# Tuning a minibinder against a Thiothrix PepSY-like protein

The target is a beta-lactamase-inhibitor-like PepSY-like domain-containing protein from Thiothrix.

Target sequence: MKQVLLATILLGALPTALAFDTACDPLIKASEAKLAQESWHSVTETKDEKIQAIKLKGEYFVEFDGKWQKAPMDMDQAEKAAIELIKSDTIKITDCKEENPETVDGVEMMVFSYSSEMLGSGIPKTTSKLYIGKEDGLPYKTLLDQEGSMNTIKYKDISPPKI

Starting binder sequence: EVKGVEAIELKSPDIVVALFVDKDGKTSPQKFDINDPLSLSILMIVGVSPEPLEDGKRYLATYKDSKGKERRAELTEIVQ

Co-folded model of the target and the binder:
Amino acid sequence: MKQVLLATILLGALPTALAFDTACDPLIKASEAKLAQESWHSVTETKDEKIQAIKLKGEYFVEFDGKWQKAPMDMDQAEKAAIELIKSDTIKITDCKEENPETVDGVEMMVFSYSSEMLGSGIPKTTSKLYIGKEDGLPYKTLLDQEGSMNTIKYKDISPPKI
Amino acid sequence: EVKGVEAIELKSPDIVVALFVDKDGKTSPQKFDINDPLSLSILMIVGVSPEPLEDGKRYLATYKDSKGKERRAELTEIVQ
């Protein structure tokens, strides 16, 4: 984001347009908490597709058409790079808001909503709800865009994929 | 370690499949949700740069194949 002029013009200027907002910090902190985990299983389901990945014992695995294989890249390094793209406003995060807490499967969650977009990409602005465990700060669930996509993440009892 | 992307295909409105190639020439496909910031960052890191075409509904992806040659693929939304 280019400029300060909004913030300095008037104390009533539009702060949400200025920079990576501290209201958006929960997104970064949740990602960093996940990076510290030794294992996880992530499942994204859309209307048409299912995307799965596993981290276990320092290795990463992805599923494609029912077959598991070693991931082609270090997925934690990819996530660290995504955090840097967000911090630099290359991927722009806006409209950050804490929603009412919810209980999911007996676990109390902070619910955090945000929008994301990559300027110049032509990809529409996407809104999401992120569910963060109140006790551990870990991301467990994300409702991505409209109603058609949901990500869930497990951190315990992760089984090695059959390759 | 990924040495390049051999092919890119739009599988559904928001899902891209990229075929990665490692240093030994072994290929592995992976699916990405282009609305997900992590997916976008991964594609950018491996040199896939989605660029909107003039109609705003199609994308041109540029990437380097395993031989270092720049390739282009047109990504279009799959009509339901």

Every structure and binding outcome here comes from computation rather than experiment.

## The binder's strands and N-terminal loop

Step 1 is V2M+P52H. The binder's Val2, in a loop, rests on target Pro72 and Met73, while its Pro52, on strand 4, lies against target Ser121 and Gly122. The predicted verdict is neutral for binding, so the starting design remains the parent sequence, the one further edits build on. Met2 only grazes target Pro72, and His52 still meets Gly122. A new contact between binder Met44 and target Thr90 may offset the thinner packing.

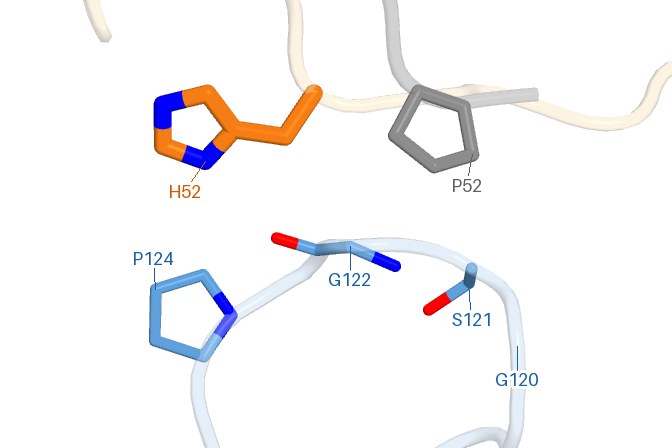
P52H beside target Ser121 and Gly122, with the old side chain in gray, the new one in orange and target residues in blue. These views use one predicted model apiece and draw its polar contacts as dashes; the text goes by what most predictions agree on, which may be fewer bonds.

Step 2, S12Y, replaces a strand 1 serine that brushes target Asp48 and Glu49. The edit probably makes no difference to modelled binding and is not kept. The tyrosine finds no lasting partner, which suggests that its ring adds bulk outside the interface.

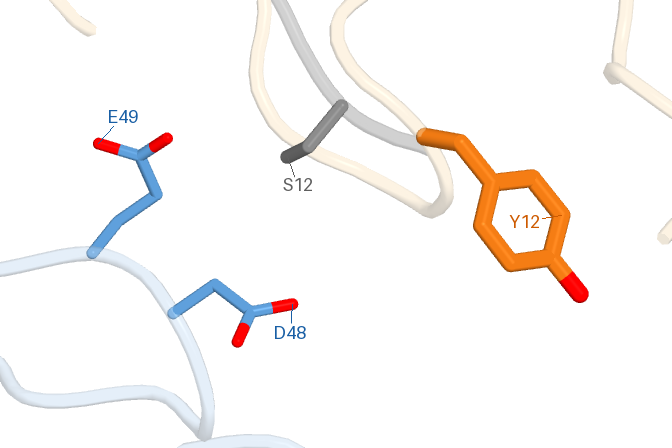
S12Y near target Asp48 and Glu49.

Step 3 is F20E+P52S. Binder Phe20, on strand 2, covers target Pro72 and Met73, and binder Pro52 meets target Ser121 and Gly122. Relative to the parent sequence, predicted binding deteriorates, and the pair is dropped. The variant cannot be placed reliably on the target. Putting a carboxylate against a nonpolar patch is a plausible cause, though losing the rigid proline could also contribute.

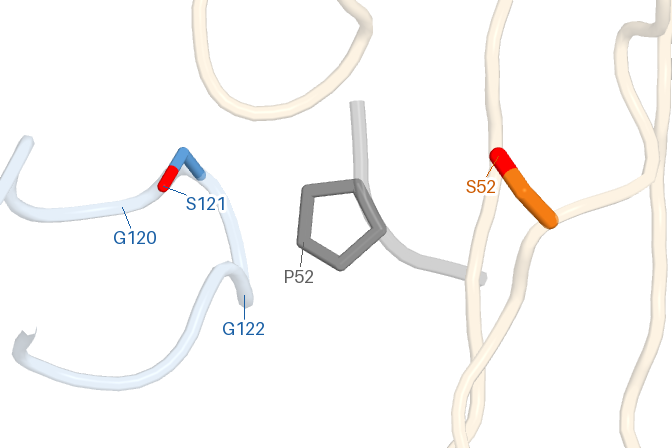
P52S laid onto the parent sequence's pose, with target Gly120, Ser121 and Gly122.

## The helix and the loop before it

Step 4 is I34L+S41A. In the binder's loop, Ile34 touches target Ile123, and in its helix, Ser41 faces target Ala82. This variant may well bind more tightly, according to the prediction, and becomes the parent sequence. Both new residues keep the same partners, while binder Met44 gains target Leu85 and Thr90. Alanine favors helices and spares a hydroxyl from a nonpolar setting, and leucine may fit the loop better, but their contributions cannot be separated.

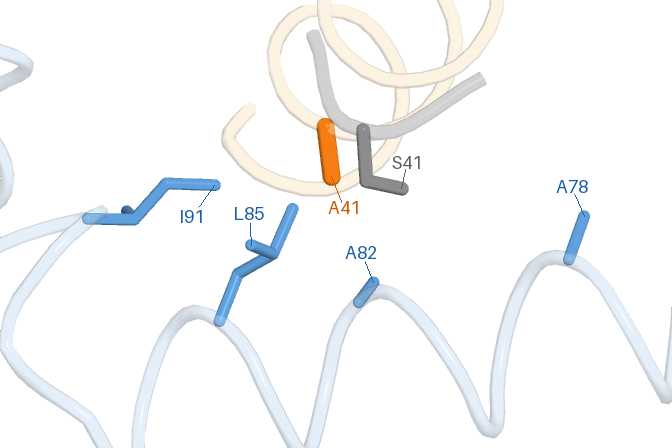
S41A among target Ala78, Ala82, Leu85 and Ile91.

Step 5 is N35L+S39E. The binder's loop residue Asn35 lies against target Thr126 and Asp145, while its helical Ser39 has no regular partner. Probably, the pair leaves the modelled binder holding on just as tightly, and the parent sequence stays. Leu35 still contacts target Thr126 and hydrogen bonds to it through the backbone, which may explain why the amide side chain is dispensable. Glu39 only skims target Thr44 and Ile51.

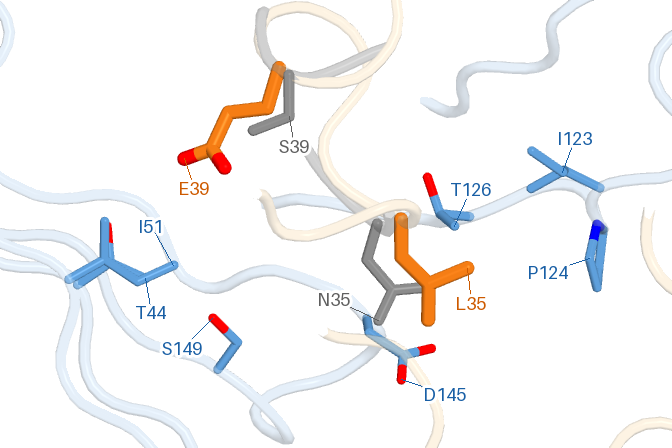
N35L+S39E with target Thr44, Ile51, Thr126 and Asp145.

## Around target Glu49 and Met118

Step 6 is V2N+I15W. Binder Val2 sits on target Pro72, and binder Ile15, on strand 2, leans on target Glu49. The computed verdict is strongly destabilizing for binding, so both edits are discarded. No trustworthy bound arrangement emerges. Tryptophan may be too large for the space beside Glu49, and polar asparagine may be a poor partner for a proline ring.

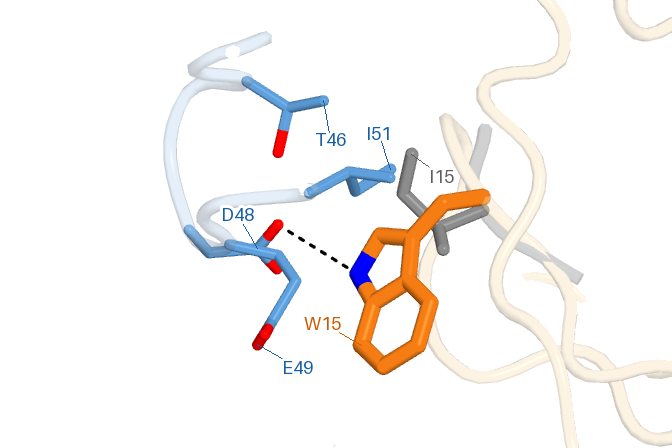
I15W with target Thr46, Glu49 and Ile51.

Step 7, L40A, shortens a helix residue that contacts target Met118. It probably has no effect on predicted binding, and the parent sequence retains leucine. Alanine still reaches Met118, so the longer side chain appears to add little.

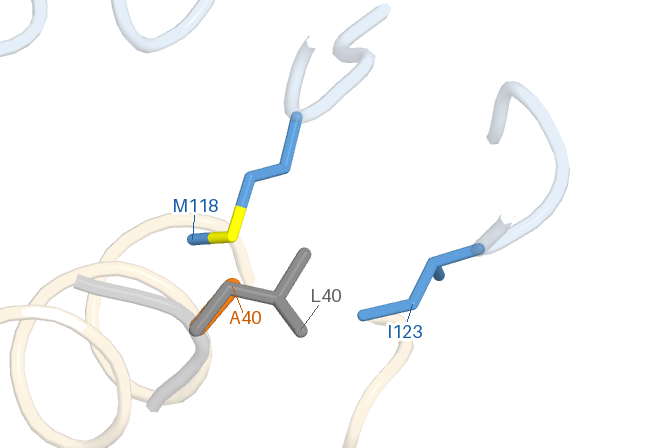
L40A beside target Met118 and Ile123.

Step 8 is K31I+T76V. From strand 3, binder Lys31 forms a salt bridge with target Glu49, hydrogen bonds to the target's Lys50 backbone and lies along its Ile51 and Phe64. Binder Thr76, in a loop, makes no consistent contact. Compared with the parent sequence, expected binding deteriorates sharply, and the pair is rejected. The variant's placement is too uncertain to give contacts. Losing the lysine is the likelier cause, since isoleucine offers hydrocarbon but neither the reach nor the positive charge.

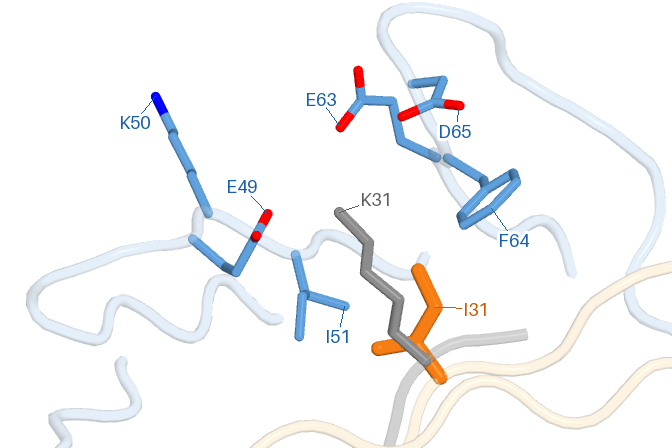
K31I among target Glu49, Lys50, Ile51, Phe64 and Asp65.

## Target Pro72 and the loop around Ser121

Step 9 is V2W+L34F. These binder loop residues rest on target Pro72 and Ile123, respectively. Taken as a whole, the variant may well bind less tightly in the model, and it is set aside. Trp2 shifts to target Met73, while Phe34 hardly reaches Ile123. Aromatic rings may fit one or both sites less neatly than branched aliphatic chains.

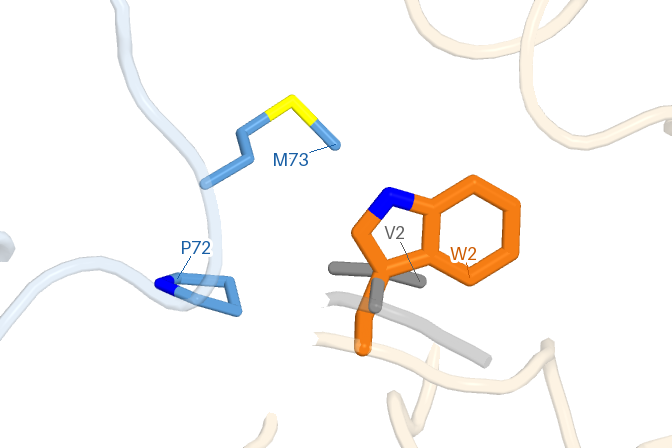
V2W beside target Pro72 and Met73.

Step 10 is V2I+E51Q. Binder Val2 touches target Pro72, and binder Glu51, on strand 4, shares a backbone hydrogen bond with target Ser121. Probably, the pair leaves the binder with a tighter predicted grip, and both edits join the parent sequence. Ile2 spans target Pro72 and Met73, whereas Gln51 only brushes Ser121. The broader nonpolar contact is the more obvious explanation, although neither edit is tested alone.

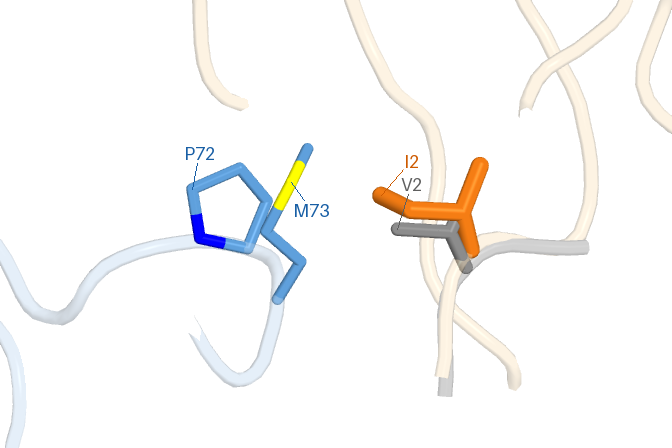
V2I beside target Pro72 and Met73.

## The helix face and strands 3 and 4

Step 11 is A41L+P50R. Binder Ala41 sits against target Ala82, and binder Pro50, on strand 4, lightly touches target Ser121 and Ile123. The prediction is a large loss of binding, and neither edit is kept. There is no dependable model of this complex. Leucine could wedge the two helices apart, or arginine could place a charge awkwardly near target Ile123.

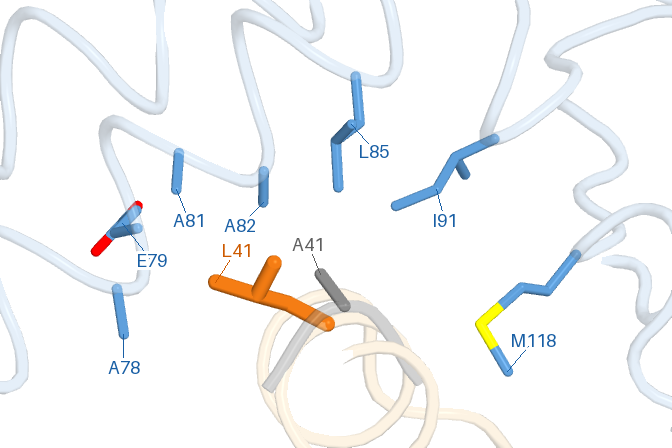
A41L among target Ala78, Ala81, Ala82 and Leu85.

Step 12, D33E, lengthens a strand 3 aspartate that hydrogen bonds to target Ser149. The edit probably impairs binding, by the computed comparison, so aspartate stays. Glu33 loses that bond and makes only glancing contact with target Thr46, Ile51, Leu144 and Ser149. Since the charge is unchanged, the likely problem is geometry: an extra methylene moves the carboxylate out of position.

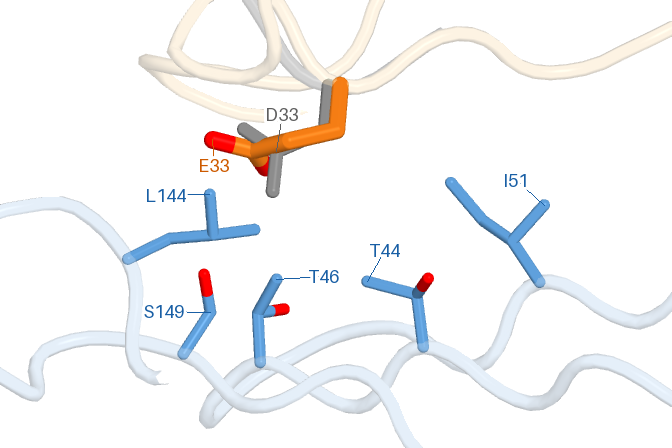
D33E with target Thr46, Ile51, Leu144 and Ser149.

Step 13, P50F, replaces the binder proline that just skims target Ser121 and Ile123. Relative to the parent sequence, predicted binding improves, and the edit is carried forward. Phe50 settles against both residues, suggesting that its ring covers surface that proline leaves open. Elsewhere, binder Tyr59 gains target Gly122 and binder Ser28 hydrogen bonds to target Gln69, although binder Lys31 gives up its bond to the target backbone.

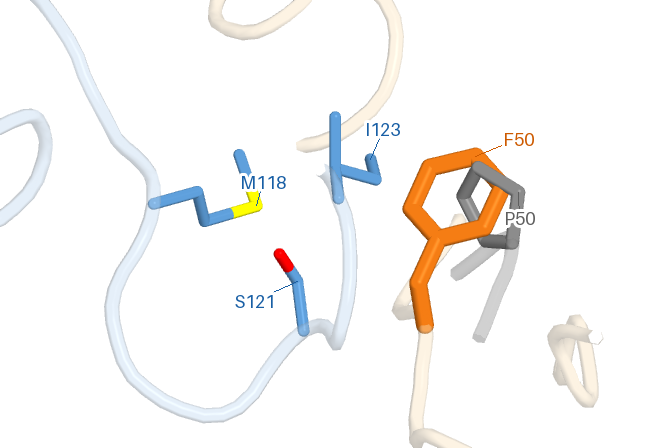
P50F with target Met118, Ser121 and Ile123.

Step 14 is P29L+A41S. Binder Pro29, on strand 3, lies on target Phe64, and binder Ala41 faces target Ala82. The modelled variant may well bind as tightly as the parent sequence, which stays unchanged. Both replacements keep those partners. Unless Leu29 hides a penalty, serine serves about as well as alanine, so small size may matter more than polarity at position 41.

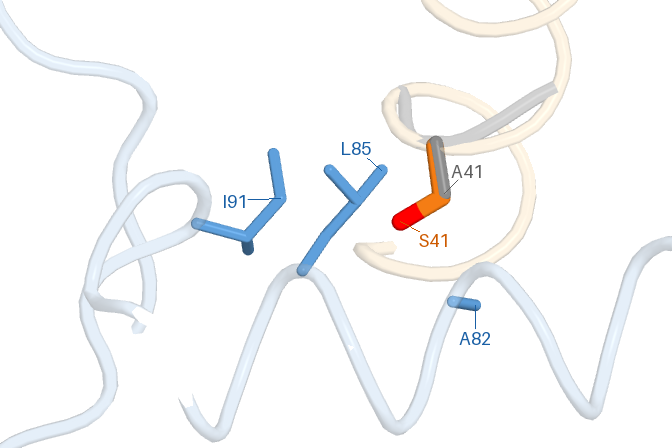
A41S with target Ala82, Leu85 and Ile91.

## The start of the helix and strand 3

Step 15 is P37V+L38E. In the binder's helix, Pro37 grazes target Ile91, Tyr114 and Ser116, while Leu38 leans on target Glu79. Probably, the pair leaves computed binding just as tight, and it is not adopted. Val37 picks up target Ile86, while Glu38 stays against Glu79, bringing two negative charges together. The added packing may balance that repulsion.

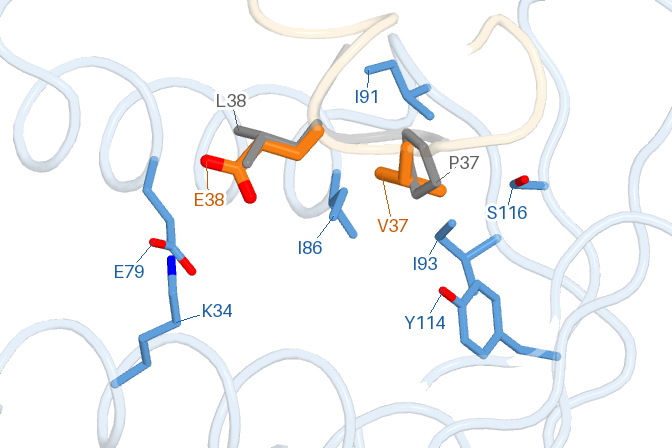
P37V+L38E with target Glu79, Ile86, Ile91 and Tyr114.

Step 16, Q30H, changes a strand 3 glutamine that contacts target Val62 and Pro72. The verdict is neutral for predicted binding, and glutamine remains. His30 keeps only Pro72. Binder Ser28 loses its hydrogen bond to target Gln69, but the binder's helix gains contact with target Ala78 and Ile91, so the shifts may cancel.

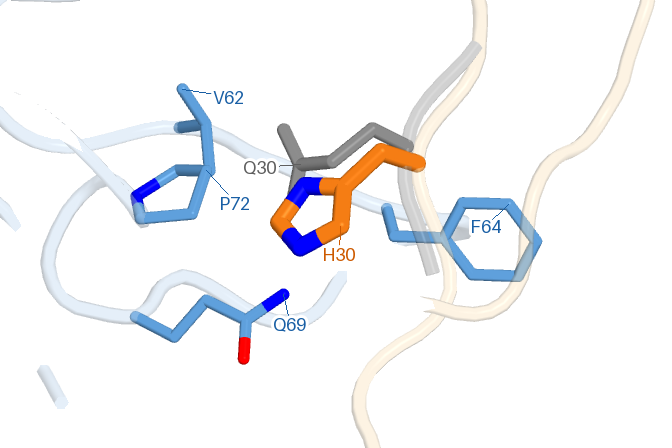
Q30H with target Val62, Phe64, Gln69 and Pro72.

Step 17 is L38M+Q51E. Binder Leu38 rests on target Glu79, and binder Gln51 sits at the fringe of target Gly120 and Ser121. The edits probably make no difference to expected binding and are left out. Met38 trades Glu79 for faint contact with target Ser31, Ala82 and Ile86, while Glu51 stays as peripheral as glutamine. Both positions appear tolerant.

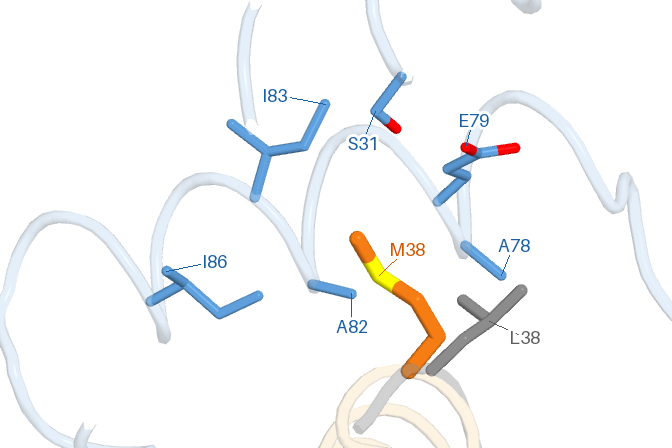
L38M with target Ser31, Glu79, Ala82 and Ile86.

## The whole interface

The best design overall comes from step 13. It carries V2I+I34L+S41A+P50F+E51Q and is predicted to bind far better than the start, with a confidently modelled interface.

Final binder sequence: EIKGVEAIELKSPDIVVALFVDKDGKTSPQKFDLNDPLSLAILMIVGVSFQPLEDGKRYLATYKDSKGKERRAELTEIVQ

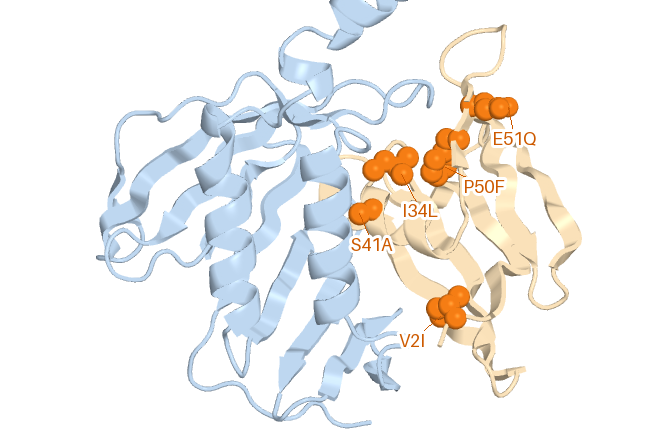
The final complex, with the target in pale blue, the binder in pale orange and side chains that differ from the start as orange spheres.

The predictions favor a binder with well-placed polar groups on strand 3. Lys31 forms salt bridges with target Glu49 and Asp65 in the final model, while its hydrocarbon stem lies on target Ile51 and Phe64. Asp33 appears to have the length needed to bond with target Ser149, and even glutamate is disfavored.

Around these, the models favor nonpolar side chains sized to their sites. The clearest case is phenylalanine at binder position 50, against target Ser121 and Ile123. Paired edits suggest, less firmly, isoleucine at 2 and phenylalanine at 20 for the target's Pro72 and Met73 patch, leucine at 34 for target Ile123, and a small residue at 41 facing target Ala82. Binder positions 12, 30 and 40 each tolerate the substitution tried.

The choices to avoid, all seen in pairs with weaker predicted binding, are bulky replacements at binder positions 2, 15, 34 and 41, asparagine at 2, an acid at 20, arginine at 50 and removal of the lysine at 31.